User: The target is a DUF4019 domain-containing protein from Pseudoalteromonas, possibly a single domain of it. Where does this 81-residue minibinder sit on it?

Target: MRKMLLLITFLRCFCANAEELEVIHRAKSWLTLIDNGQYQQSWQQADSLFKQAMPQSNWSKALKQVRVPLGKVILRKNLSLMNYDSLPGTPDGEYVIIQFQSQFMNKEQAIETISLSKSSGQWQPIGYFIN

Starting binder: MTIQELKEKIISMIENEDYDPEKLTSLAEELFRKLKEEKTPGADIVEDAGRRFLKQLKAGSPKAGKFAFFFAQMLAEVLPQ

This is the structural model for those sequences.
Amino acid sequence: MRKMLLLITFLRCFCANAEELEVIHRAKSWLTLIDNGQYQQSWQQADSLFKQAMPQSNWSKALKQVRVPLGKVILRKNLSLMNYDSLPGTPDGEYVIIQFQSQFMNKEQAIETISLSKSSGQWQPIGYFIN
Amino acid sequence: MTIQELKEKIISMIENEDYDPEKLTSLAEELFRKLKEEKTPGADIVEDAGRRFLKQLKAGSPKAGKFAFFFAQMLAEVLPQ
Repeated sequence: MRKMLLLITFLRCFCANAEELEVIHRAKSWLTLIDNGQYQQSWQQADSLFKQAMPQSNWSKALKQVRVPLGKVILRKNLSLMNYDSLPGTPDGEYVIIQFQSQFMNKEQAIETISLSKSSGQWQPIGYFIN
Repeated sequence: MTIQELKEKIISMIENEDYDPEKLTSLAEELFRKLKEEKTPGADIVEDAGRRFLKQLKAGSPKAGKFAFFFAQMLAEVLPQ
């Protein structure tokens, strides 16, 4: 099974700076919306092209399908943060992919992957994946 | 091709930026049909994301790459492994 992500193939340097801490806080704040079932609000904070590609109702339905069966989040630990100049198929820009190792009531180990873009001048989510 | 094979092929083409509109349309249409036949949860979400991507791709839109990224995410997120 091939994963869509490029995270493991890039050299990592874990020197957390002020911007990295900011984007981690942005990702965690956004995840709190998802954790609380506030899927409409999570969609509202996303990148404008994401909103064009993904109607709010479809986004909410997808998140319900993947998160509701898991139950409440128990813990979430940052695993990695990687910076990219582009993601597959996207224009050049500033992108971050953050991974968390998480535990839920009904799933003992999960990896949450959040993608963010700074195309608007501020970090905005553009993707959520949980495996 | 199975659902899993179609999913992996489409994602592979997107990751390699192999944006052949006819081939991607053919693979996606077969995927959508199989998802409906098997009543796969999230089939309609995947189809909507895919058709939005294919529309941008066929139009030669500069947005096609981001739409491809979002379609690939829905394939990976919503469809079972």

Expert: The site combines helical residues from Leu49 to Val66, strand residues including Ile126 and Phe129, and a loop from Leu87 to Thr90. The binder lays helix 4 across it, with helix 3 alongside. All structures and binding effects here come from computation, not measurement. Each mutant is built on and compared with the template, meaning the best binder so far.

User: What does F67I do?

Expert: Phe67, on binder helix 4, rests against the target's Gln52 and Ala53. The mutant scores far below the template, and no reliable binding arrangement emerges. A flat ring may suit this helical surface better than branched isoleucine does.

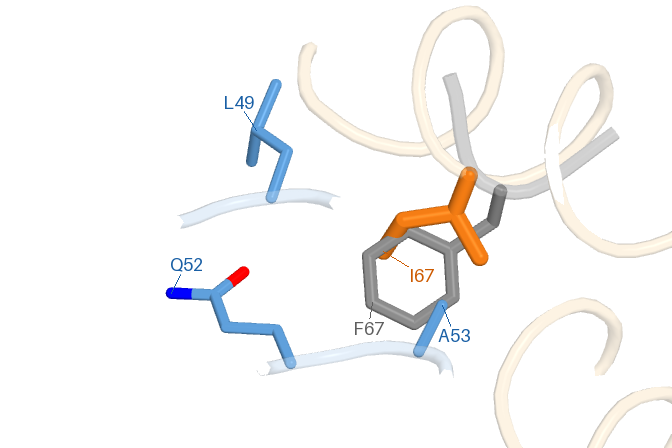
F67I near target Leu49, Gln52 and Ala53, with the old side chain gray, the new one orange and target residues blue. The close-ups each come from a single predicted structure, whose polar contacts are dashed; the discussion ignores those that don't recur across predictions.

User: How about G65A+E77S?

Expert: Both lie on helix 4. Gly65 grazes the target loop around Gly89, while Glu77 contacts target Val66 and Phe129 and hydrogen-bonds to the backbone of Ile130. The pair is predicted to be very harmful, leaving the binder's placement uncertain. Serine may be too short to reach those partners, though either mutation could be responsible.

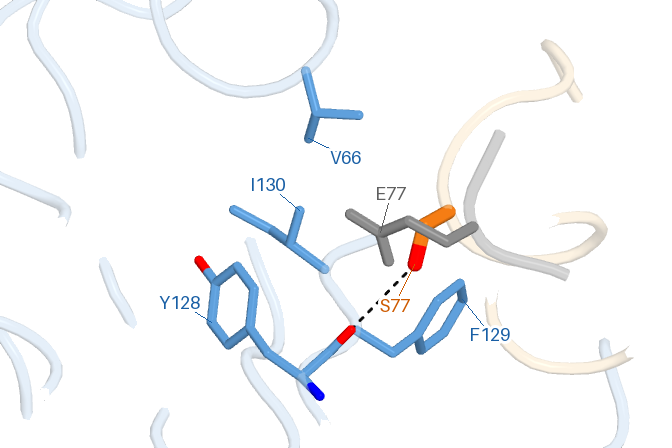
E77S with target Val66, Tyr128, Phe129 and Ile130.

User: And F70I?

Expert: Phe70, midway along helix 4, touches target Leu49, Phe50, Ala53 and Ile126. The modelled interface improves greatly, and this mutant becomes the template. Ile70 meets target Phe50, Ala53 and Met54, while binder Phe69 and Val78 gain contacts with target Ser115 and Ala62, respectively. The smaller hydrophobic side chain probably lets the helix settle more comfortably.

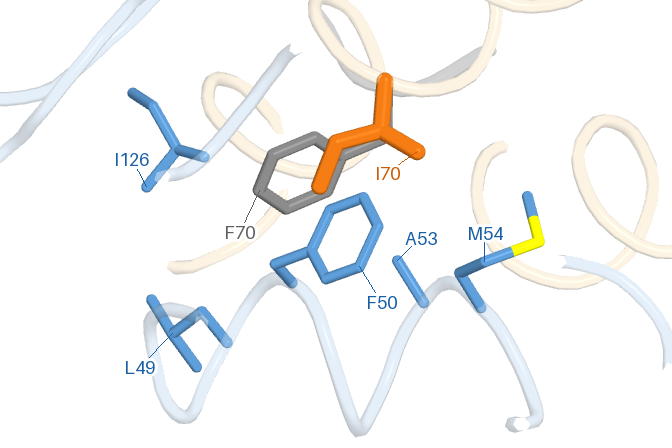
F70I among target Leu49, Phe50, Ala53, Met54 and Ile126.

User: What happens with E17P+R52I?

Expert: Glu17, in a binder loop, hydrogen-bonds to the backbone of target Gly89. Arg52, on helix 3, bonds to the backbone of target Gln52 and lies against Ala53 and Pro55. The modelled interface deteriorates sharply, with no dependable docking. Neither new side chain can form those bonds, and proline may distort the loop, but their shares of the damage are unknown.

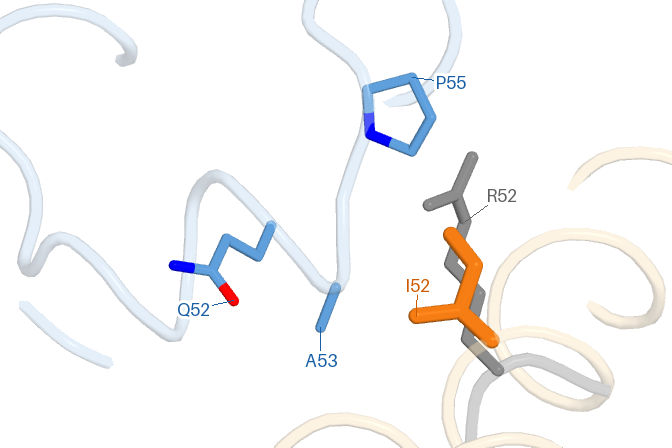
R52I beside target Gln52, Ala53 and Pro55.

User: What about E15R?

Expert: Glu15, on helix 1, only brushes target Pro88. The mutant scores about level with the template, which is kept. Arginine is just as peripheral, which likely explains the result, although binder Val78 loses its contact with target Ala62.

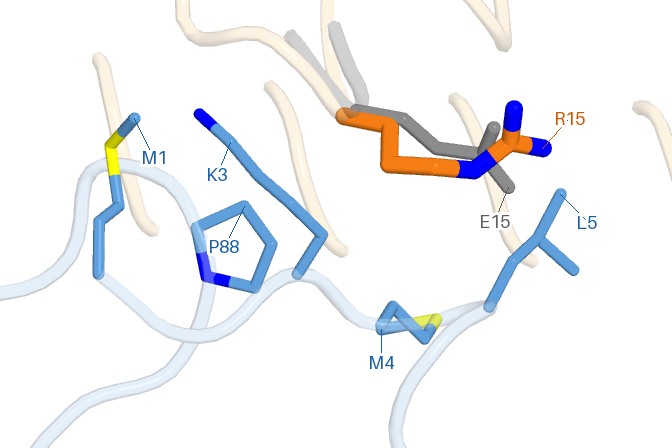
E15R with target Pro88 and N-terminal residues including Met1 and Met4.

User: How does F69M fare?

Expert: Phe69, on helix 4, nestles among target Leu87, Thr90, Ser115 and Ile126. This mutant scores below the template. Methionine keeps all those partners except Ser115, and binder Lys66 loses target Thr90. A flexible chain may fill the space between loop and strands less fully than a ring.

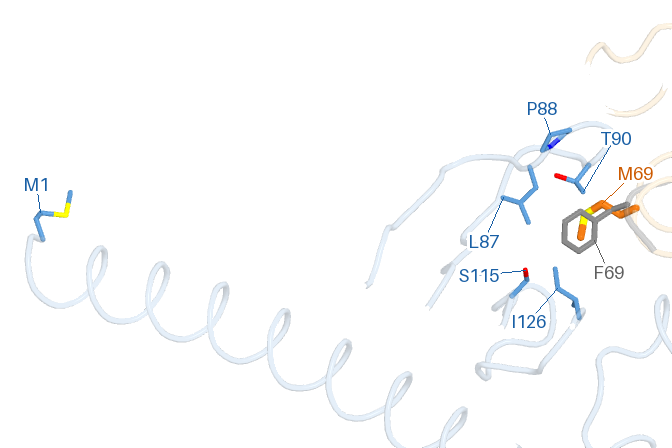
F69M amid target Leu87, Pro88, Thr90, Ser115 and Ile126.

User: What does A76R do?

Expert: Ala76, on helix 4, touches target Phe129. The mutation is predicted to be very helpful and joins the template. Arg76 still meets Phe129, now joined by binder Gln73, and binder Phe69 reaches target Pro88, while contacts from binder Lys66 to target Thr90 and binder Val78 to target Ala62 lapse. A longer side chain plausibly covers the Phe129 ring better, which need not involve its charge.

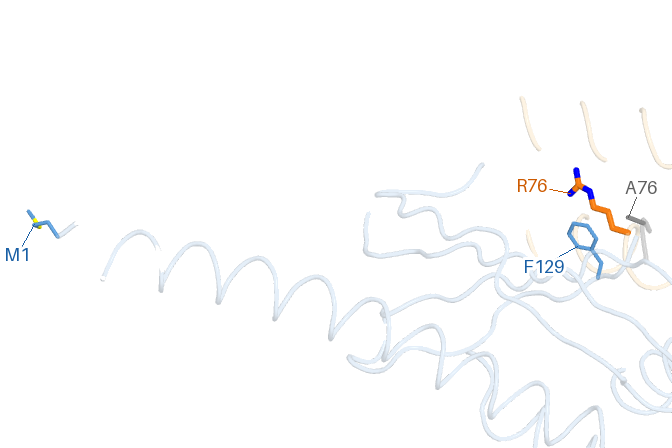
A76R with target Phe129 and Met1.

User: And M74F+E77L?

Expert: On the template's helix 4, Met74 touches target Met54 and Trp59, and Glu77 touches target Trp59 and Phe129. The modelled interface improves, so both mutations are carried forward. Each position keeps its partners, with Phe74 adding target Ala62 and Leu77 adding target Val66 and Tyr128. Leucine probably suits this nonpolar patch better than a carboxylate, though the gain belongs to the pair.

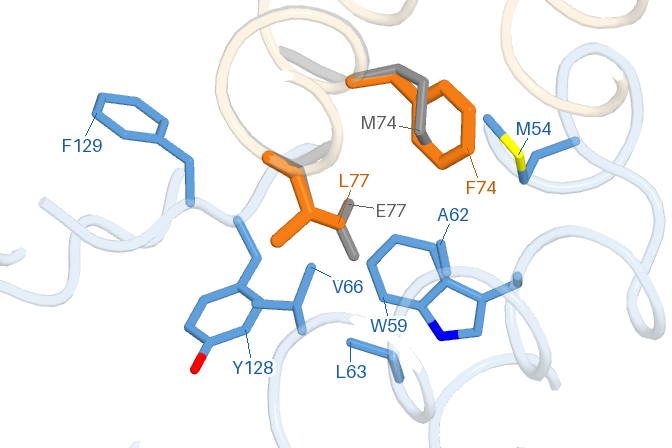
M74F+E77L with target Met54, Trp59, Ala62, Val66, Tyr128 and Phe129.

User: What comes of R76V+L77Y?

Expert: Binder Arg76 leans on target Phe129, and Leu77 sits among target Trp59, Val66, Tyr128 and Phe129. The mutant scores far below the template and cannot be placed with confidence. Valine is short and poorly suited to helices, and tyrosine may crowd the patch, so either could explain the loss.

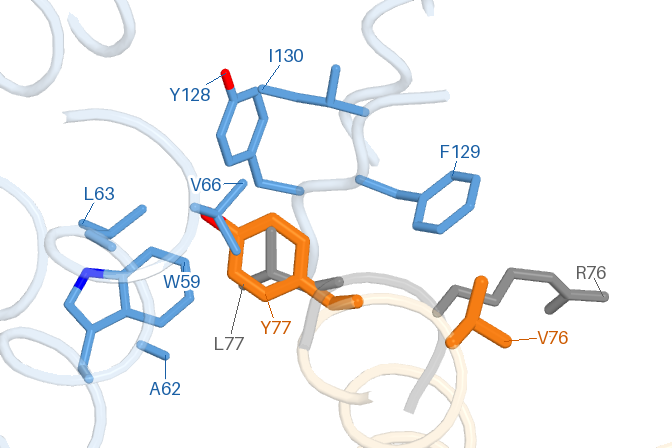
R76V+L77Y with target Trp59, Val66, Tyr128 and Phe129.

User: What about E17W+F69M?

Expert: Binder Glu17 bonds to the backbone of target Gly89, and Phe69 contacts target Leu87, Pro88, Thr90, Ser115 and Ile126. Together the mutations are predicted to be harmless, but the template stands. Trp17 lies against target Pro88 and Gly89, Met69 retains only Leu87 and Ile126, and binder Gln73 gains a hydrogen bond to target Ser115. The new contacts may offset the cost F69M shows alone, although the template also differs.

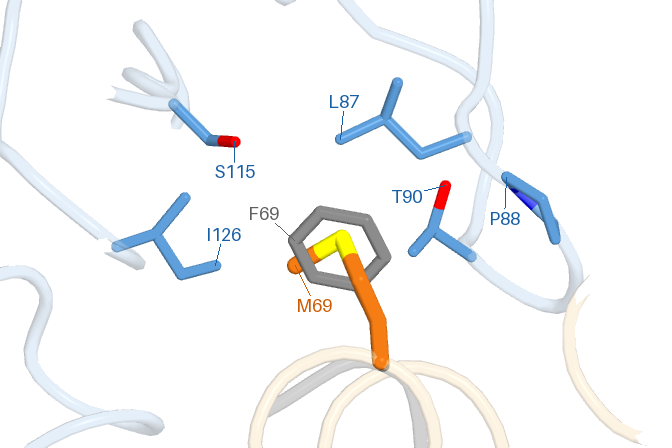
F69M surrounded by target Leu87, Pro88, Thr90, Ser115 and Ile126.

User: How does G42A do?

Expert: Gly42, in the loop before helix 3, hydrogen-bonds through its backbone to target Gln65. The modelled interface neither improves nor deteriorates appreciably. Ala42 only skims Gln65, while binder Val78 regains target Ala62, suggesting that the bond is dispensable or compensated.

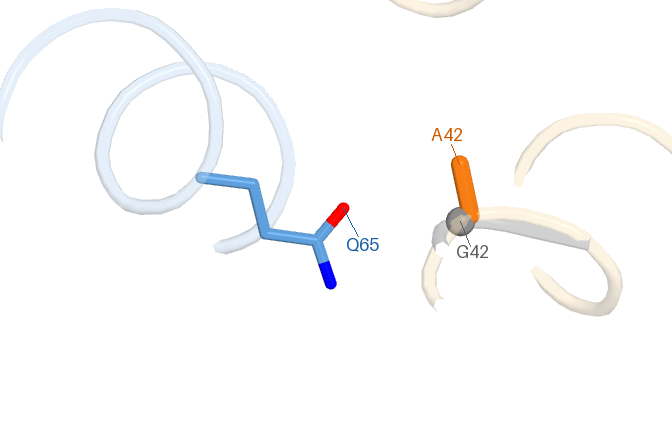
G42A beside target Gln65.

User: And E17K+R76E?

Expert: Binder Glu17 engages target Gly89, and binder Arg76 rests on target Phe129. The mutant scores on a par with the template. Lys17 hardly reaches Gly89, but Glu76 keeps the Phe129 contact. Binder Glu15 also settles against target Pro88, and binder Lys66 hydrogen-bonds to target Ser119. Length seems to matter more than charge at position 76, though the accompanying mutation clouds that inference.

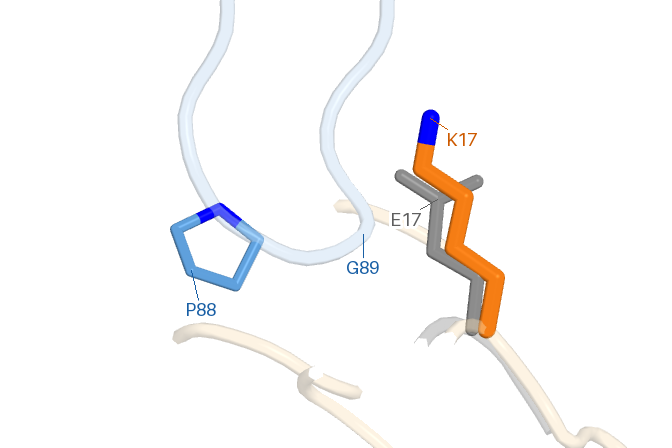
E17K near target Pro88 and Gly89.

User: What does P41N do?

Expert: Pro41, in a binder loop, touches target Gln65 and forms a backbone hydrogen bond with it. The mutation is predicted to be harmless, without benefit. Asn41 preserves both interactions, presumably because they depend little on the side chain.

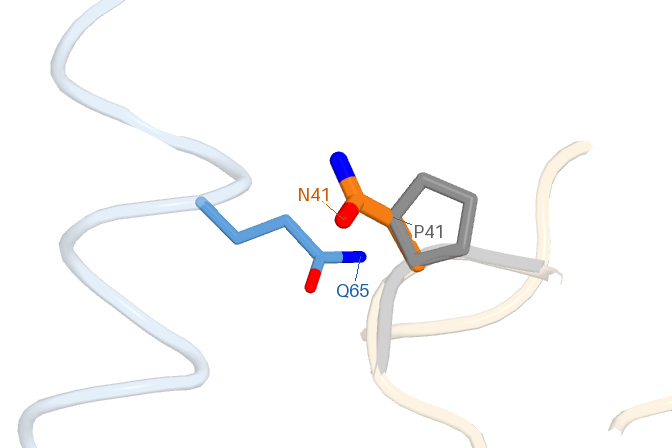
P41N next to target Gln65.

User: How about G65Q+F69Y?

Expert: Binder Gly65 lightly meets the target's Pro88 to Thr90 stretch, and Phe69 sits between that loop and the strands. The modelled interface holds steady overall. Gln65 of the binder contacts target Thr90, Tyr69 keeps the ring's partners and hydrogen-bonds to target Ser115, and Glu15 gains target Pro88. However, binder Glu17 and Tyr19 lose contacts with target Gly89, so gains and losses may cancel.

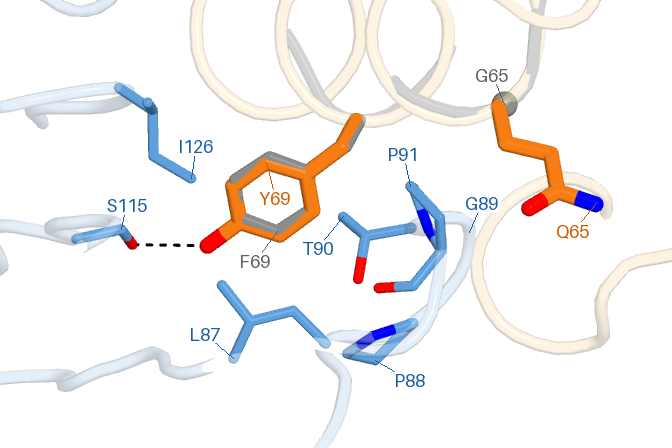
G65Q+F69Y with target Leu87 through Pro91, Ser115 and Ile126.

User: What happens with F74L?

Expert: Binder Phe74 spans target Met54, Trp59 and Ala62. The mutant scores about the same as the template. Leu74 touches only Met54, so the ring appears optional. This hints that Leu77 drives the gain from M74F+E77L, without proving it.

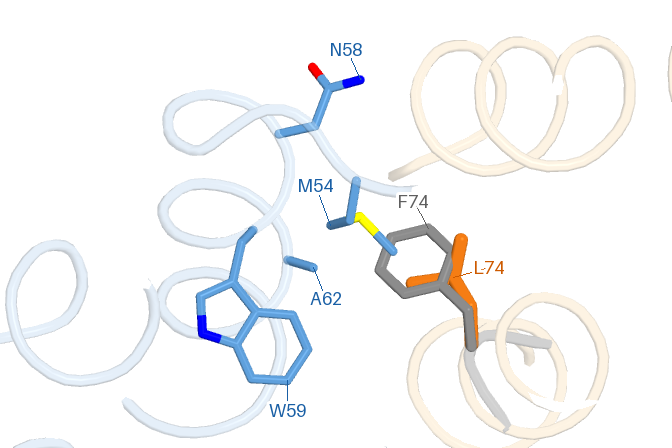
F74L with target Met54, Asn58, Trp59 and Ala62.

User: And D44Q?

Expert: Asp44, on helix 3, forms a salt bridge with target Lys61. The swap is predicted to be harmless. Gln44 makes no lasting target contact, so the bridge probably adds little, as is common when water competes for surface charges.

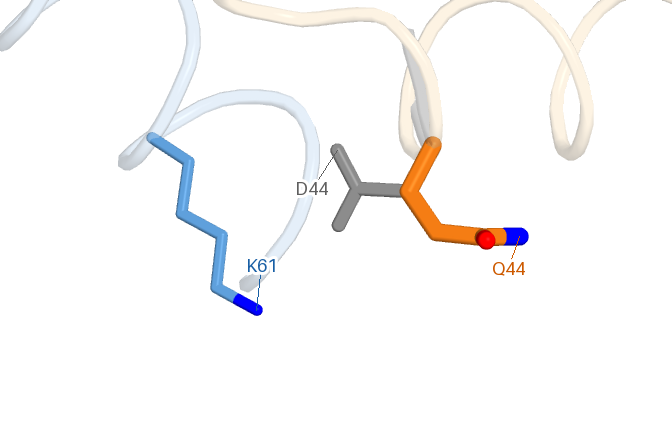
D44Q near target Lys61.

User: What about K66I+F67H?

Expert: On helix 4, Lys66 forms a salt bridge with target Asp47 and touches Leu49, while Phe67 covers target Gln52 and Ala53. The mutant scores roughly even with the template. Ile66 keeps Leu49 and makes a backbone-to-backbone hydrogen bond with target Gly89, and His67 keeps Ala53. Binder Glu17 and Tyr19 lose their packing against Gly89, and binder Arg52 loses its bond to Gln52. Histidine may supply the flat ring that F67I lacks, though the surrounding sequence differs too.

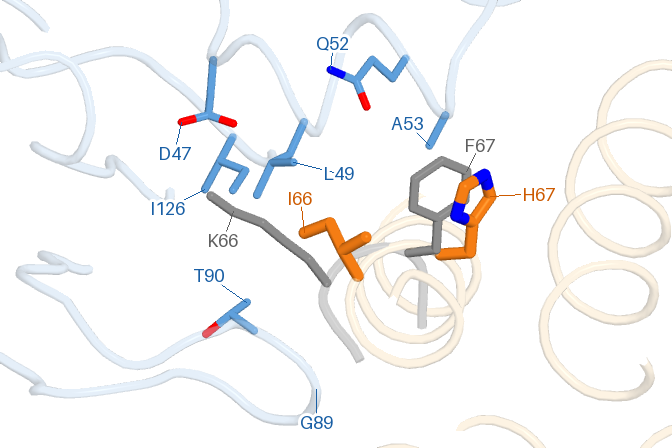
K66I+F67H with target Asp47, Leu49, Gln52, Ala53 and Gly89.

User: How does E15L fare?

Expert: Binder Glu15 is in marginal contact with target Pro88. The mutation is predicted to be neutral and is not kept. Leu15 does rest against the proline, but this peripheral contact apparently counts for little.

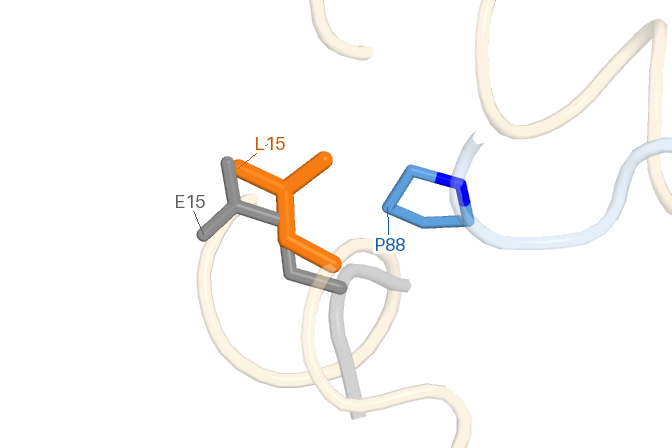
E15L beside target Pro88.

User: Which design is best overall?

Expert: The template carrying F70I+M74F+A76R+E77L. It scores far above the starting binder, and its interface is predicted with confidence.

Its sequence: MTIQELKEKIISMIENEDYDPEKLTSLAEELFRKLKEEKTPGADIVEDAGRRFLKQLKAGSPKAGKFAFIFAQFLRLVLPQ

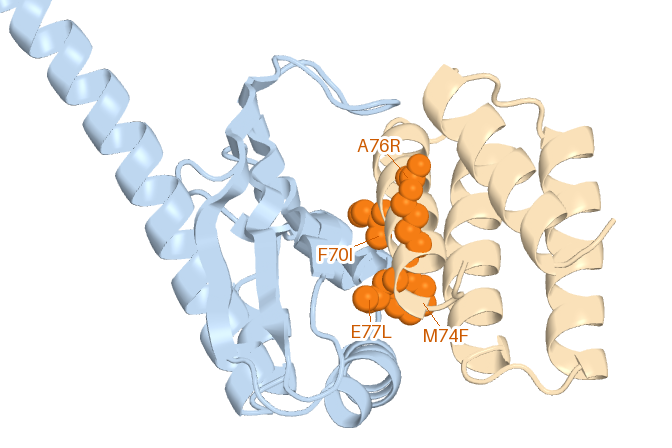
The whole final complex, with the target pale blue, the binder pale orange and side chains that differ from the start as orange spheres.

User: What does this target want from a binder?

Expert: The predictions favor a largely hydrophobic face on helix 4, with side chains sized to fit. The clearest preferences are isoleucine over phenylalanine at binder position 70, against target Phe50 and Ala53, and a long side chain such as arginine at 76, over target Phe129. They also favor leucine at 77, by target Trp59, Val66 and Tyr128, together with phenylalanine or leucine at 74, by target Met54. Rings are the safer choice at 67 and 69.

Around the edge, binder positions 15, 41, 42 and 44 tolerate the substitutions tried, and 17 accepts tryptophan or lysine within paired mutations, all without predicted gain. The predictions argue against F67I, F69M alone, and the pairs G65A+E77S, R76V+L77Y and E17P+R52I. Those pairs isolate no culprit, but they suggest keeping binder Arg52 and avoiding very small or bulky polar side chains at 77.